Mutating a minibinder against a phage tail assembly protein

Target, phage tail assembly protein: MSEVKNEAVEQAAVQAEESKMKLSKVYDFEGAKVSEIDFSGLENLTANDMIKANKVLNTSGNVTVLPETNLEYTLVIAASATDYPIEFYKQLAPRDAIKVKNRVTSFFFGEE

Starting binder: MSEEERREMKKMLRKEKKALFRAPFMLQLITLEFPLGRGEFEEIERTKNFLFGMVMEIEEMLAQ

A model of the two together, with the target as the first chain:
């Protein structure tokens, strides 16, 4: 009983730390200092969240593709899955915006 | 159904939901990276909508 409980607590702590992504610098956003983002909310994404994210970029038969649109799509998903709005994600330094893109992408295509 | 069986069923459903999300996520990236004709775009949109419908069915099962 207690040994199983301790393992579950340790597993939860490891999973909580793995859901956090450190930023390359500290950002000031709405009076708070932000140096990491908790992506645990990715597990709670719904079909409606994904449909809304797709509609934000509206690609209704447009054959012209801007290079930054793929990045922006992943930032919209991040905003849906976290407590930070799209305005925060759009102001990230390029290095950190790419980290967000990679983190969101790996959630969908990550192993196991 | 026991609590253990219910918990295991929900674990499998979450795994299936995540697997089903991969295809519409990738299809959206394709529509953003490649110039598509209207017919190709519409086929991709229909496929995404079908897959999201399957995800919604899984979400309903998880809510039970």
């Amino acid at each position: 009983m207690s040994e199983v409980k301790n393992e579950a607590v340790e597993q939860a702590a490891v999973q909580a730390e793995e859901s956090k992504m450190k930023l390359s610098k500290v950002y000031d956003f709405e009076g708070a200092k932000v140096s990491e983002i908790d992506f645990s909310g990715l597990e709670n994404l719904t079909a409606n969240d994904m449909i809304k994210a797709n509609k934000v970029l509206n690609t209704s038969g447009n054959v012209t593709v801007l290079p930054e649109t793929n990045l922006e799509y992943t930032l919209v998903i991040a905003a849906s899955a976290t407590d930070y709005p799209i305005e925060f994600y759009k102001q990230l330094a390029p290095r950190d915006a790419i980290k967000v893109k990679n983190r969101v992408t790996s959630f969908f295509f990550g192993e196991e | 159904m026991s609590e253990e069986e219910r918990r295991e069923m929900k674990k499998m459903l979450r795994k299936e939901k995540k697997a089903l999300f991969r295809a519409p996520f990738m299809l959206q990236l394709i529509t953003l990276e490649f110039p598509l004709g209207r017919g190709e775009f519409e086929e991709i949109e229909r496929t995404k909508n079908f897959l999201f419908g399957m995800v919604m069915e899984i979400e309903e099962m998880l809510a039970q």

All structures and binding outcomes here are computed predictions, with no measurements behind them.

Mutant 1 changes the binder's F to N at position 25 and E to I at position 33, both in helix 1. It is a far poorer predicted binder than the starting design, which remains the parent sequence. F25 lies against target M50, Y73, I77, T105, F108 and F109, and E33 hydrogen bonds to target N70. The mutant cannot be placed reliably on the target. A small polar amide probably suits that greasy patch badly, although the two mutations are not separated.

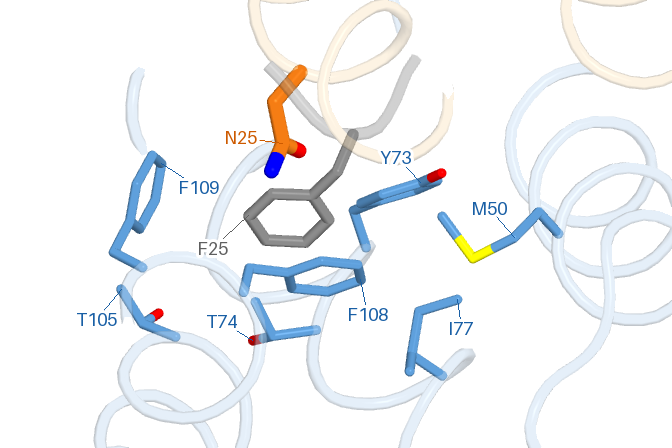
F to N at binder position 25, with the old side chain in gray, the new one in orange and target residues including M50, Y73 and F108 in blue. Throughout, dashed lines are the polar contacts of just the one model drawn; the discussion ignores those that don't recur across predictions.

Mutant 2 has K to S at position 17 in helix 1 and F to Y at position 41 in helix 2. Predicted affinity is much lower. In the parent sequence, K17 hydrogen bonds to the backbone of target L45, while F41 has no lasting contact. Serine may be too short to make that bond, but the new binding mode is too uncertain to show this.

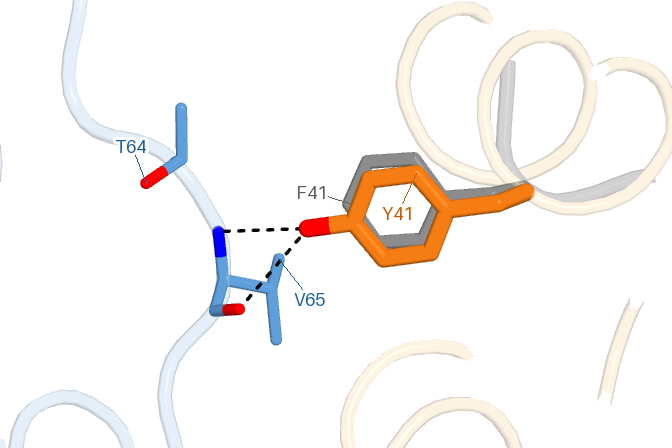
F to Y at binder position 41 near target T64 and V65, with the old binder overlaid on the new pose.

Mutant 3 combines F to I at position 21 and F to D at position 25. The pair is predicted to be very harmful. Binder F21 rests on target L45, T46, A47, M50 and F108, one helical turn from F25. With both rings gone, no dependable complex emerges. Burying a charged aspartate among nonpolar side chains would likely be costly.

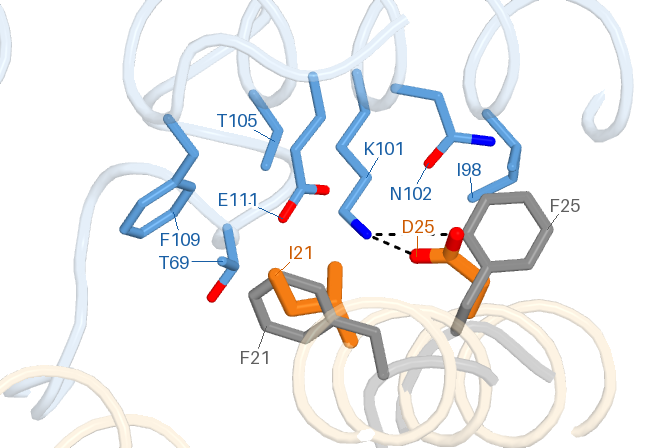
F to I at binder position 21 and F to D at position 25, with target residues including T105 and F109 and the old binder overlaid on the new pose.

Mutant 4 carries K to R at position 18 and L to M at position 32, both in helix 1. Predicted affinity is about the same, and the parent sequence is kept. Like the lysine, R18 touches target F107, but its salt bridge goes to target E112 instead of E43. M32 keeps the leucine's contacts with target L57, T69 and Y73 and adds N70. Preserving the positive charge and the nonpolar bulk plausibly explains the tolerance.

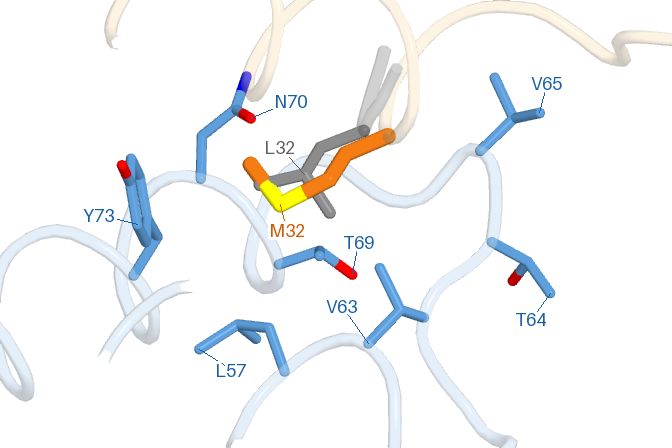
L to M at binder position 32, among target residues including L57, T69, N70 and Y73.

Mutant 5, with F to Y at position 21 and L to D at position 32, is expected to be a weaker binder. Its contacts cannot be assigned with confidence. Tyrosine adds a hydroxyl where the binder's ring meets target L45, M50 and F108, and aspartate brings a charge where leucine covers target L57 and Y73. Either polar group could be unwelcome.

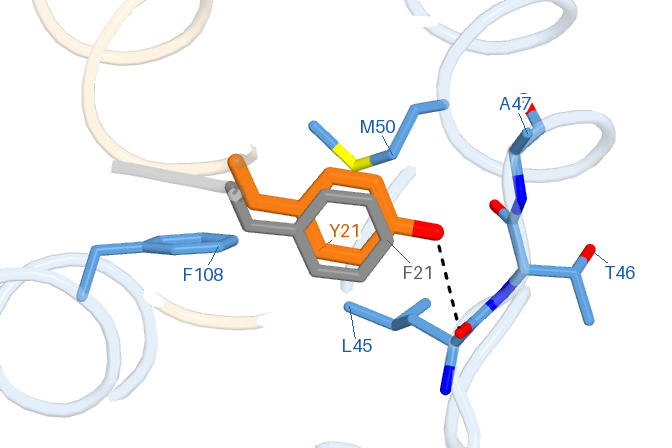
F to Y at binder position 21, beside target L45, T46, A47, M50 and F108.

Mutant 6 pairs K to T at position 17 with L to M at position 32. It is a much poorer predicted binder, with no well-defined position on the target. Since M32 is tolerated in mutant 4, suspicion falls on binder position 17. Threonine, like serine, lacks the charge and reach that lysine brings to the backbone of target L45.

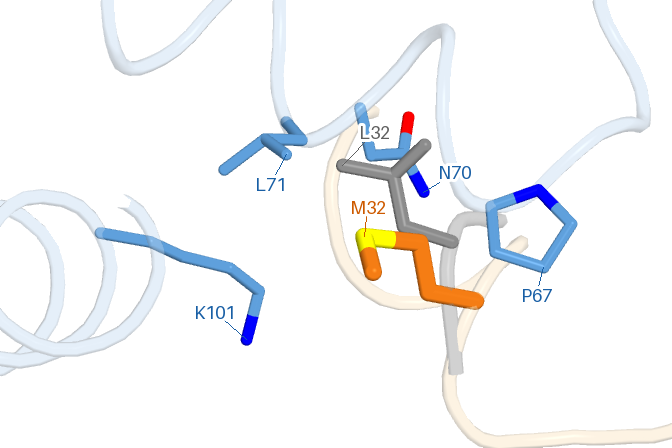
L to M at binder position 32 near target P67, N70, L71 and K101, with the old binder overlaid on the new pose.

Mutant 7 has E to F at position 33 and G in helix 2 through F to G at position 52. Together these are expected to hurt badly. In the parent sequence, F52 covers target A47, M50 and I51, and E33 bonds to target N70. The mutant gives no trustworthy arrangement to compare. Glycine removes a broad hydrophobic surface and may loosen the helix, though the new ring at 33 could contribute too.

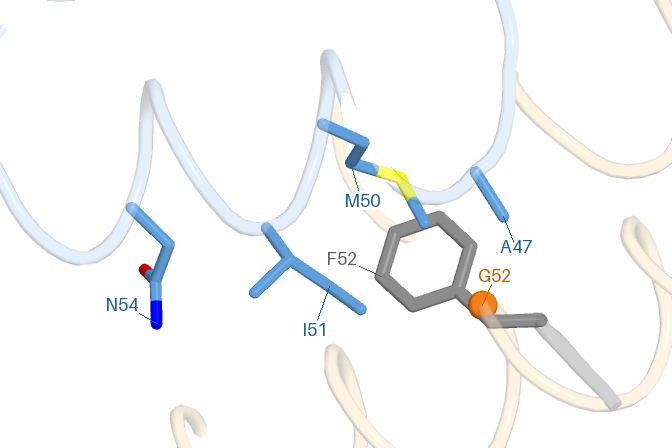
F to G at binder position 52, opposite target A47, M50, I51 and N54.

Mutant 8 changes Q to L at position 28 and E to V at position 33, both in helix 1. Predicted affinity is lower. Q28 lies against target N54 and Y73, whereas L28 keeps Y73 and exchanges N54 for L57 and N70. V33 loses the bond to target N70. Elsewhere, binder K18 trades its salt bridge with target E43 for contacts with F108 and the F107 backbone, and binder L32 reaches target V65. Binder F21 and F25 lose target T46 and T105, respectively. A polar side chain may suit position 28 better, but these scattered shifts do not settle the cause.

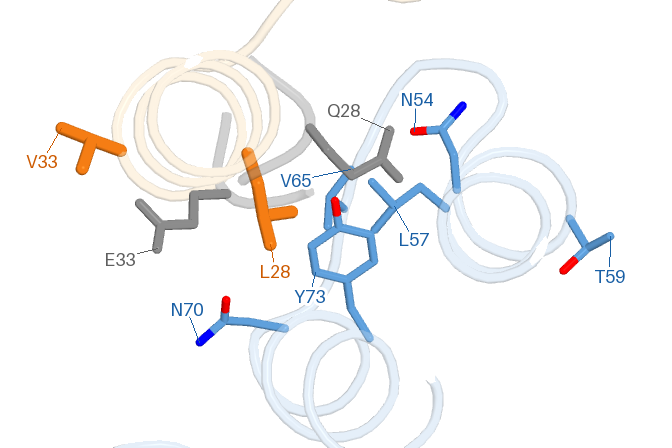
Q to L at binder position 28 and E to V at position 33, with target residues including N54, L57, N70 and Y73.

Mutant 9 combines F to A at position 34, in the loop, with E to I at position 59, in helix 2. It is expected to be a far weaker binder, and its placement is unresolved. F34 only grazes target V65, while E59 touches target T46 and hydrogen bonds to the backbone of A47. An isoleucine side chain cannot make that bond, which seems the likelier problem, although the loop may also need its phenylalanine.

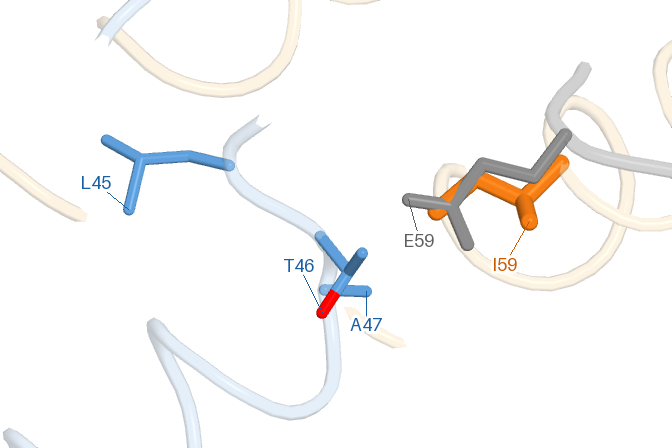
E to I at binder position 59, next to target L45, T46 and A47.

Mutant 10 carries R to K at position 22 and F to V at position 25. Predicted affinity is far lower. Binder R22, in helix 1, lies along target F108 and F109 and hydrogen bonds to the F108 backbone. No convincing complex shows whether lysine can do the same. Valine is nonpolar but much smaller than phenylalanine, so hydrophobicity alone may not be enough at position 25.

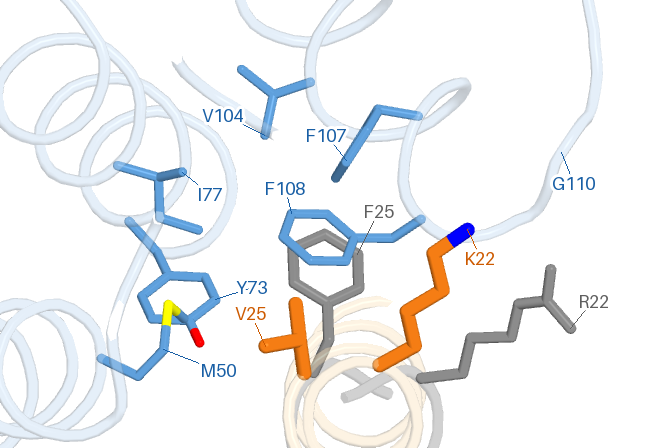
R to K at binder position 22 and F to V at position 25, with target residues including M50, Y73, I77 and F108.

Mutant 11 has E to S at position 33 in helix 1 and V to A at position 55 in helix 2. It is a far better predicted binder and becomes the parent sequence. S33 has no persistent contact in this model, in place of the glutamate's bond to target N70, and A55 only brushes target A47, where valine rested. Binder F41 gains contact with target N58, while binder K18 loses its salt bridge to target E43 and binder F52 leaves target A47. These contacts do not explain so large a gain. Smaller side chains may let the helices settle differently, but neither mutation can be credited alone.

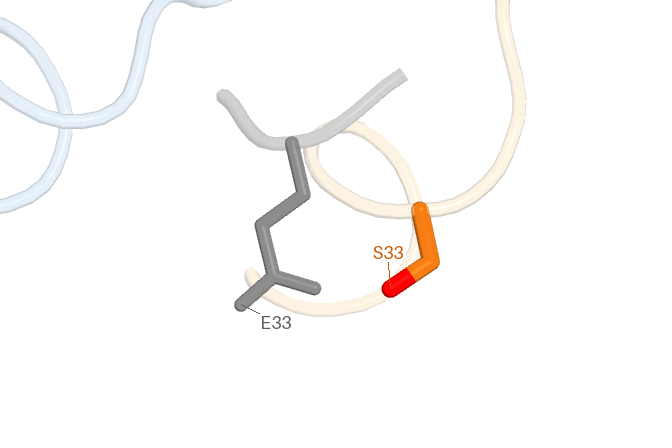
E to S at binder position 33, with the old binder overlaid on the new pose and no target residue near enough to draw.

Mutant 12 changes P to V at position 24 and T to V at position 31, both in helix 1. The pair is predicted to be helpful, and both join S33 and A55 in the parent sequence. P24 skims target Y73, and V24 lightly touches target M50 and N54 as well. T31 hardly meets target V65, whereas V31 makes a backbone hydrogen bond to target T59. Binder Q28 gains a bond to the backbone of target N54, and binder E59 settles against target A47. Removing a proline from the helix may improve its geometry, though the mutations are only seen together.

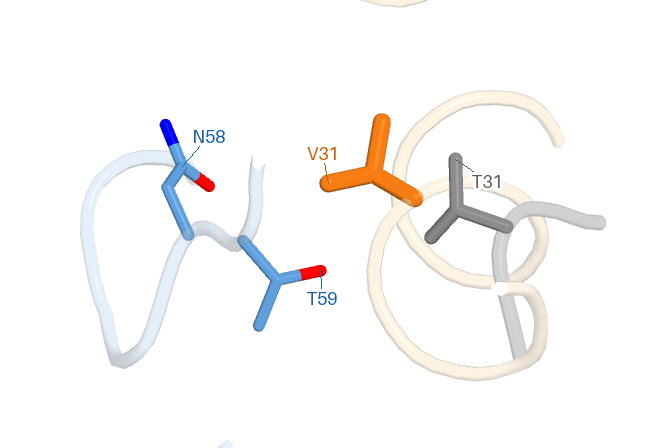
T to V at binder position 31 near target N58 and T59, with the old binder overlaid on the new pose.

Mutant 13, with F to L at position 21 and F to L at position 52, has about the same predicted affinity as the new parent sequence and is not carried forward. L21 keeps target L45, T46 and M50 but loses A47 and F108. L52 keeps target I51 and exchanges M50 and N54 for A47. Binder Q28 and K48 lose hydrogen bonds to target N54, and binder L29 leaves target N70. Binder V24 and F25 close in on target M50, which may make up for the smaller side chains.

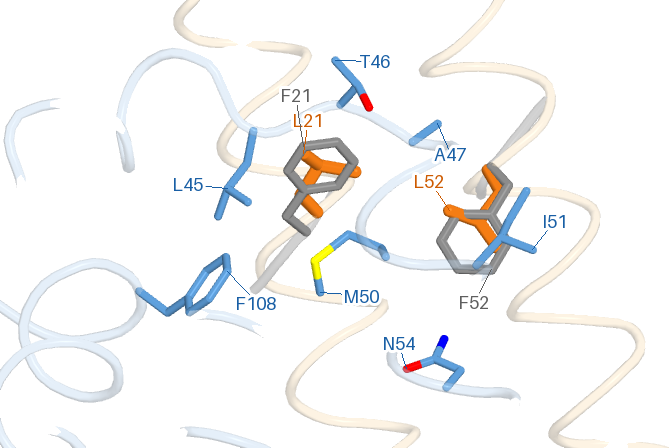
F to L at binder positions 21 and 52, with target residues including L45, A47, M50 and I51.

Mutant 14 pairs F to I at position 25 with Q to Y at position 28. It is expected to be a much weaker binder and has no reliable docked structure. In the parent sequence, F25 sits among target Y73, T74, I77, T105, F108 and F109, and Q28 hydrogen bonds to target N58 and the N54 backbone. Branched isoleucine may fill the ring's space poorly, and tyrosine is unlikely to reproduce the amide's bonds.

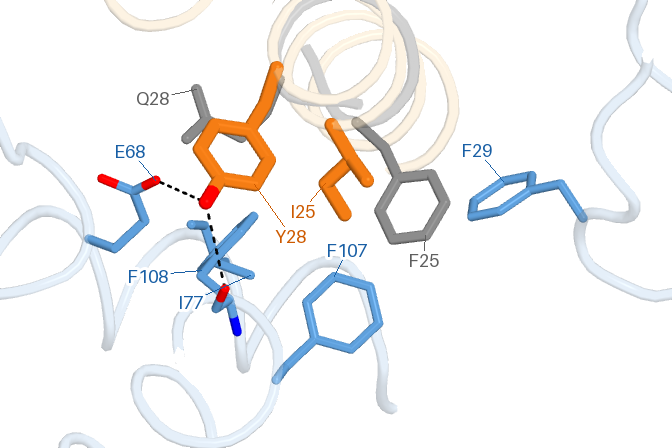
F to I at binder position 25 and Q to Y at position 28, with target residues including I77, F107 and F108 and the old binder overlaid on the new pose.

Mutant 15 carries F to L at position 21 and M to G at position 56. The combination is predicted to be harmful. L21 retains only target L45 and M50, and G56, in helix 2, scarcely reaches target A47, which methionine covered. Binder F52 picks up that alanine, but the same links to target N54 and N70 disappear as in mutant 13. Because L21 is tolerated there, glycine is a reasonable suspect, though L21 may depend on its partner mutation.

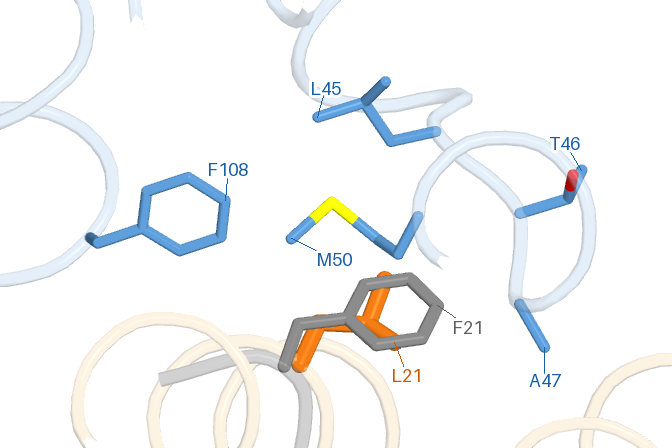
F to L at binder position 21, beside target L45, T46, A47, M50 and F108.

Mutant 16 has F to M at position 21 and V to R at position 31. Predicted affinity is much lower. M21 holds target L45, T46 and M50 while losing A47 and F108, and R31 bonds to the backbone of target T59, the residue that V31 also engages. Binder Q28 loses its bond to target N58, and binder F52 leaves target N54. Binder F25 and F41 gain target V104 and G61, respectively. The contacts leave the size of the drop unexplained.

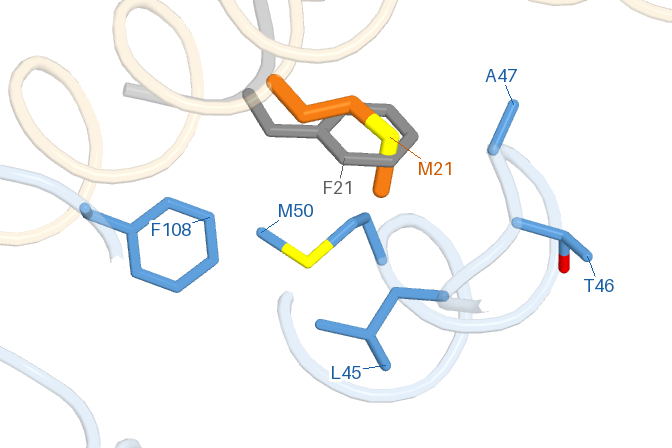
F to M at binder position 21, with target L45, T46, A47, M50 and F108.

Mutant 17 combines Q to Y at position 28 with L to N at position 36, in the loop. It is a far poorer predicted binder, and its contacts are uncertain. L36 in the parent sequence shares a backbone-to-backbone hydrogen bond with target G61, which asparagine could in principle keep. As in mutant 14, tyrosine may be too bulky for the glutamine's place beside target N54 and N58.

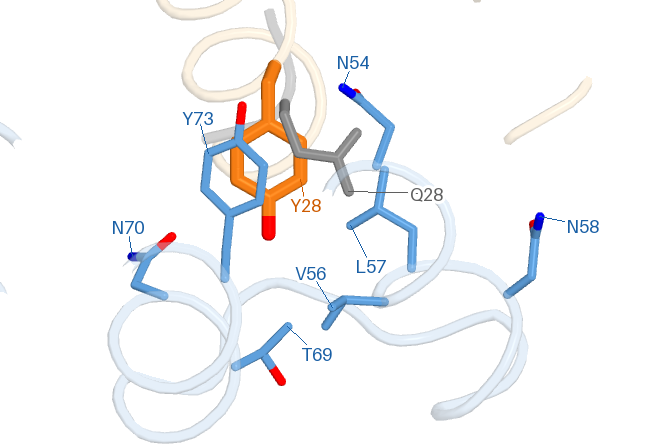
Q to Y at binder position 28, among target residues including N54, L57, N58 and Y73.

Mutant 18 changes K to L at position 18 and V to I at position 31. These are expected to hurt greatly, and the model finds no clear binding mode. Binder K18 lies against target F107 and hydrogen bonds to its backbone, a bond that leucine's side chain cannot make. Isoleucine could preserve the backbone bond to target T59, so losing the lysine seems the likelier cause, although crowding at 31 is possible.

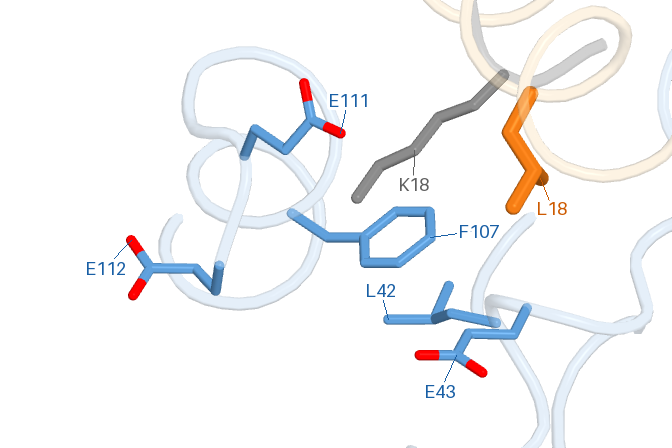
K to L at binder position 18, near target L42, E43, F107, E111 and E112.

Mutant 19, with F to L at position 21 and V to I at position 24, is a poorer predicted binder. L21 again keeps only target L45 and M50. I24 meets target M50 more firmly than valine does, and binder F25 also reaches it. However, binder Q28 loses its bond to the backbone of target N54, binder F52 leaves that residue, and binder L29 leaves target N70. The added packing apparently does not offset these losses.

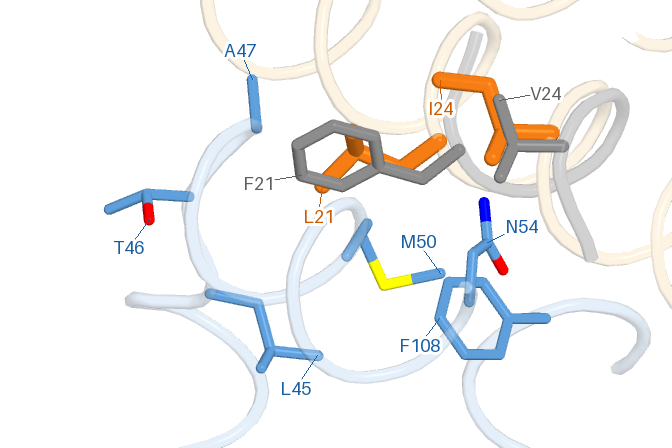
F to L at binder position 21 and V to I at position 24, with target residues including L45, M50, N54 and F108.

The best design overall is mutant 12, a far better predicted binder than the start, with a confidently modelled interface. It carries P to V at position 24, T to V at position 31, E to S at position 33 and V to A at position 55.

Final binder: MSEEERREMKKMLRKEKKALFRAVFMLQLIVLSFPLGRGEFEEIERTKNFLFGMAMEIEEMLAQ

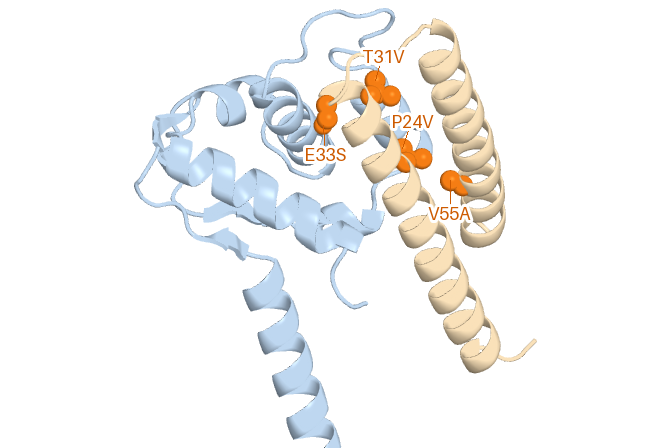
The whole final complex, with the target in pale blue, the binder in pale orange and the side chains that differ from the start as orange spheres.

Against this target, the predictions favor a hydrophobic center edged with hydrogen bonds. Binder F25 fits the patch around target Y73, I77, F108 and F109, and every mutant replacing it has much lower predicted affinity, though always alongside another mutation. Binder positions 21 and 52 suit large nonpolar side chains facing target L45, M50 and I51. Phenylalanine is the safer choice at 21, since leucine there is predicted to be harmless only when paired with leucine at 52. Binder position 32 accepts leucine or methionine against target L57 and Y73, and binder M26, L29 and M56 extend the nonpolar surface.

Around that center, the predictions favor long polar side chains on the binder: K17 for the backbone of target L45, lysine or arginine at 18 beside target F107, R22 for the backbone of target F108, Q28 for target N54 and N58, and E59 for the backbone of target A47. They also favor small residues at binder positions 33 and 55 as a pair, and valines at 24 and 31 as a pair. In the final model, binder S33 does hydrogen bond to target N70, and binder V31, L36 and F41 engage the target loop from N58 to G61. The mutations to avoid, judging from paired changes, are polar or smaller residues at binder position 25, aspartate at 32, tyrosine at 28, glycine at 52 or 56, and short or nonpolar replacements for the side chains that reach the target's backbone.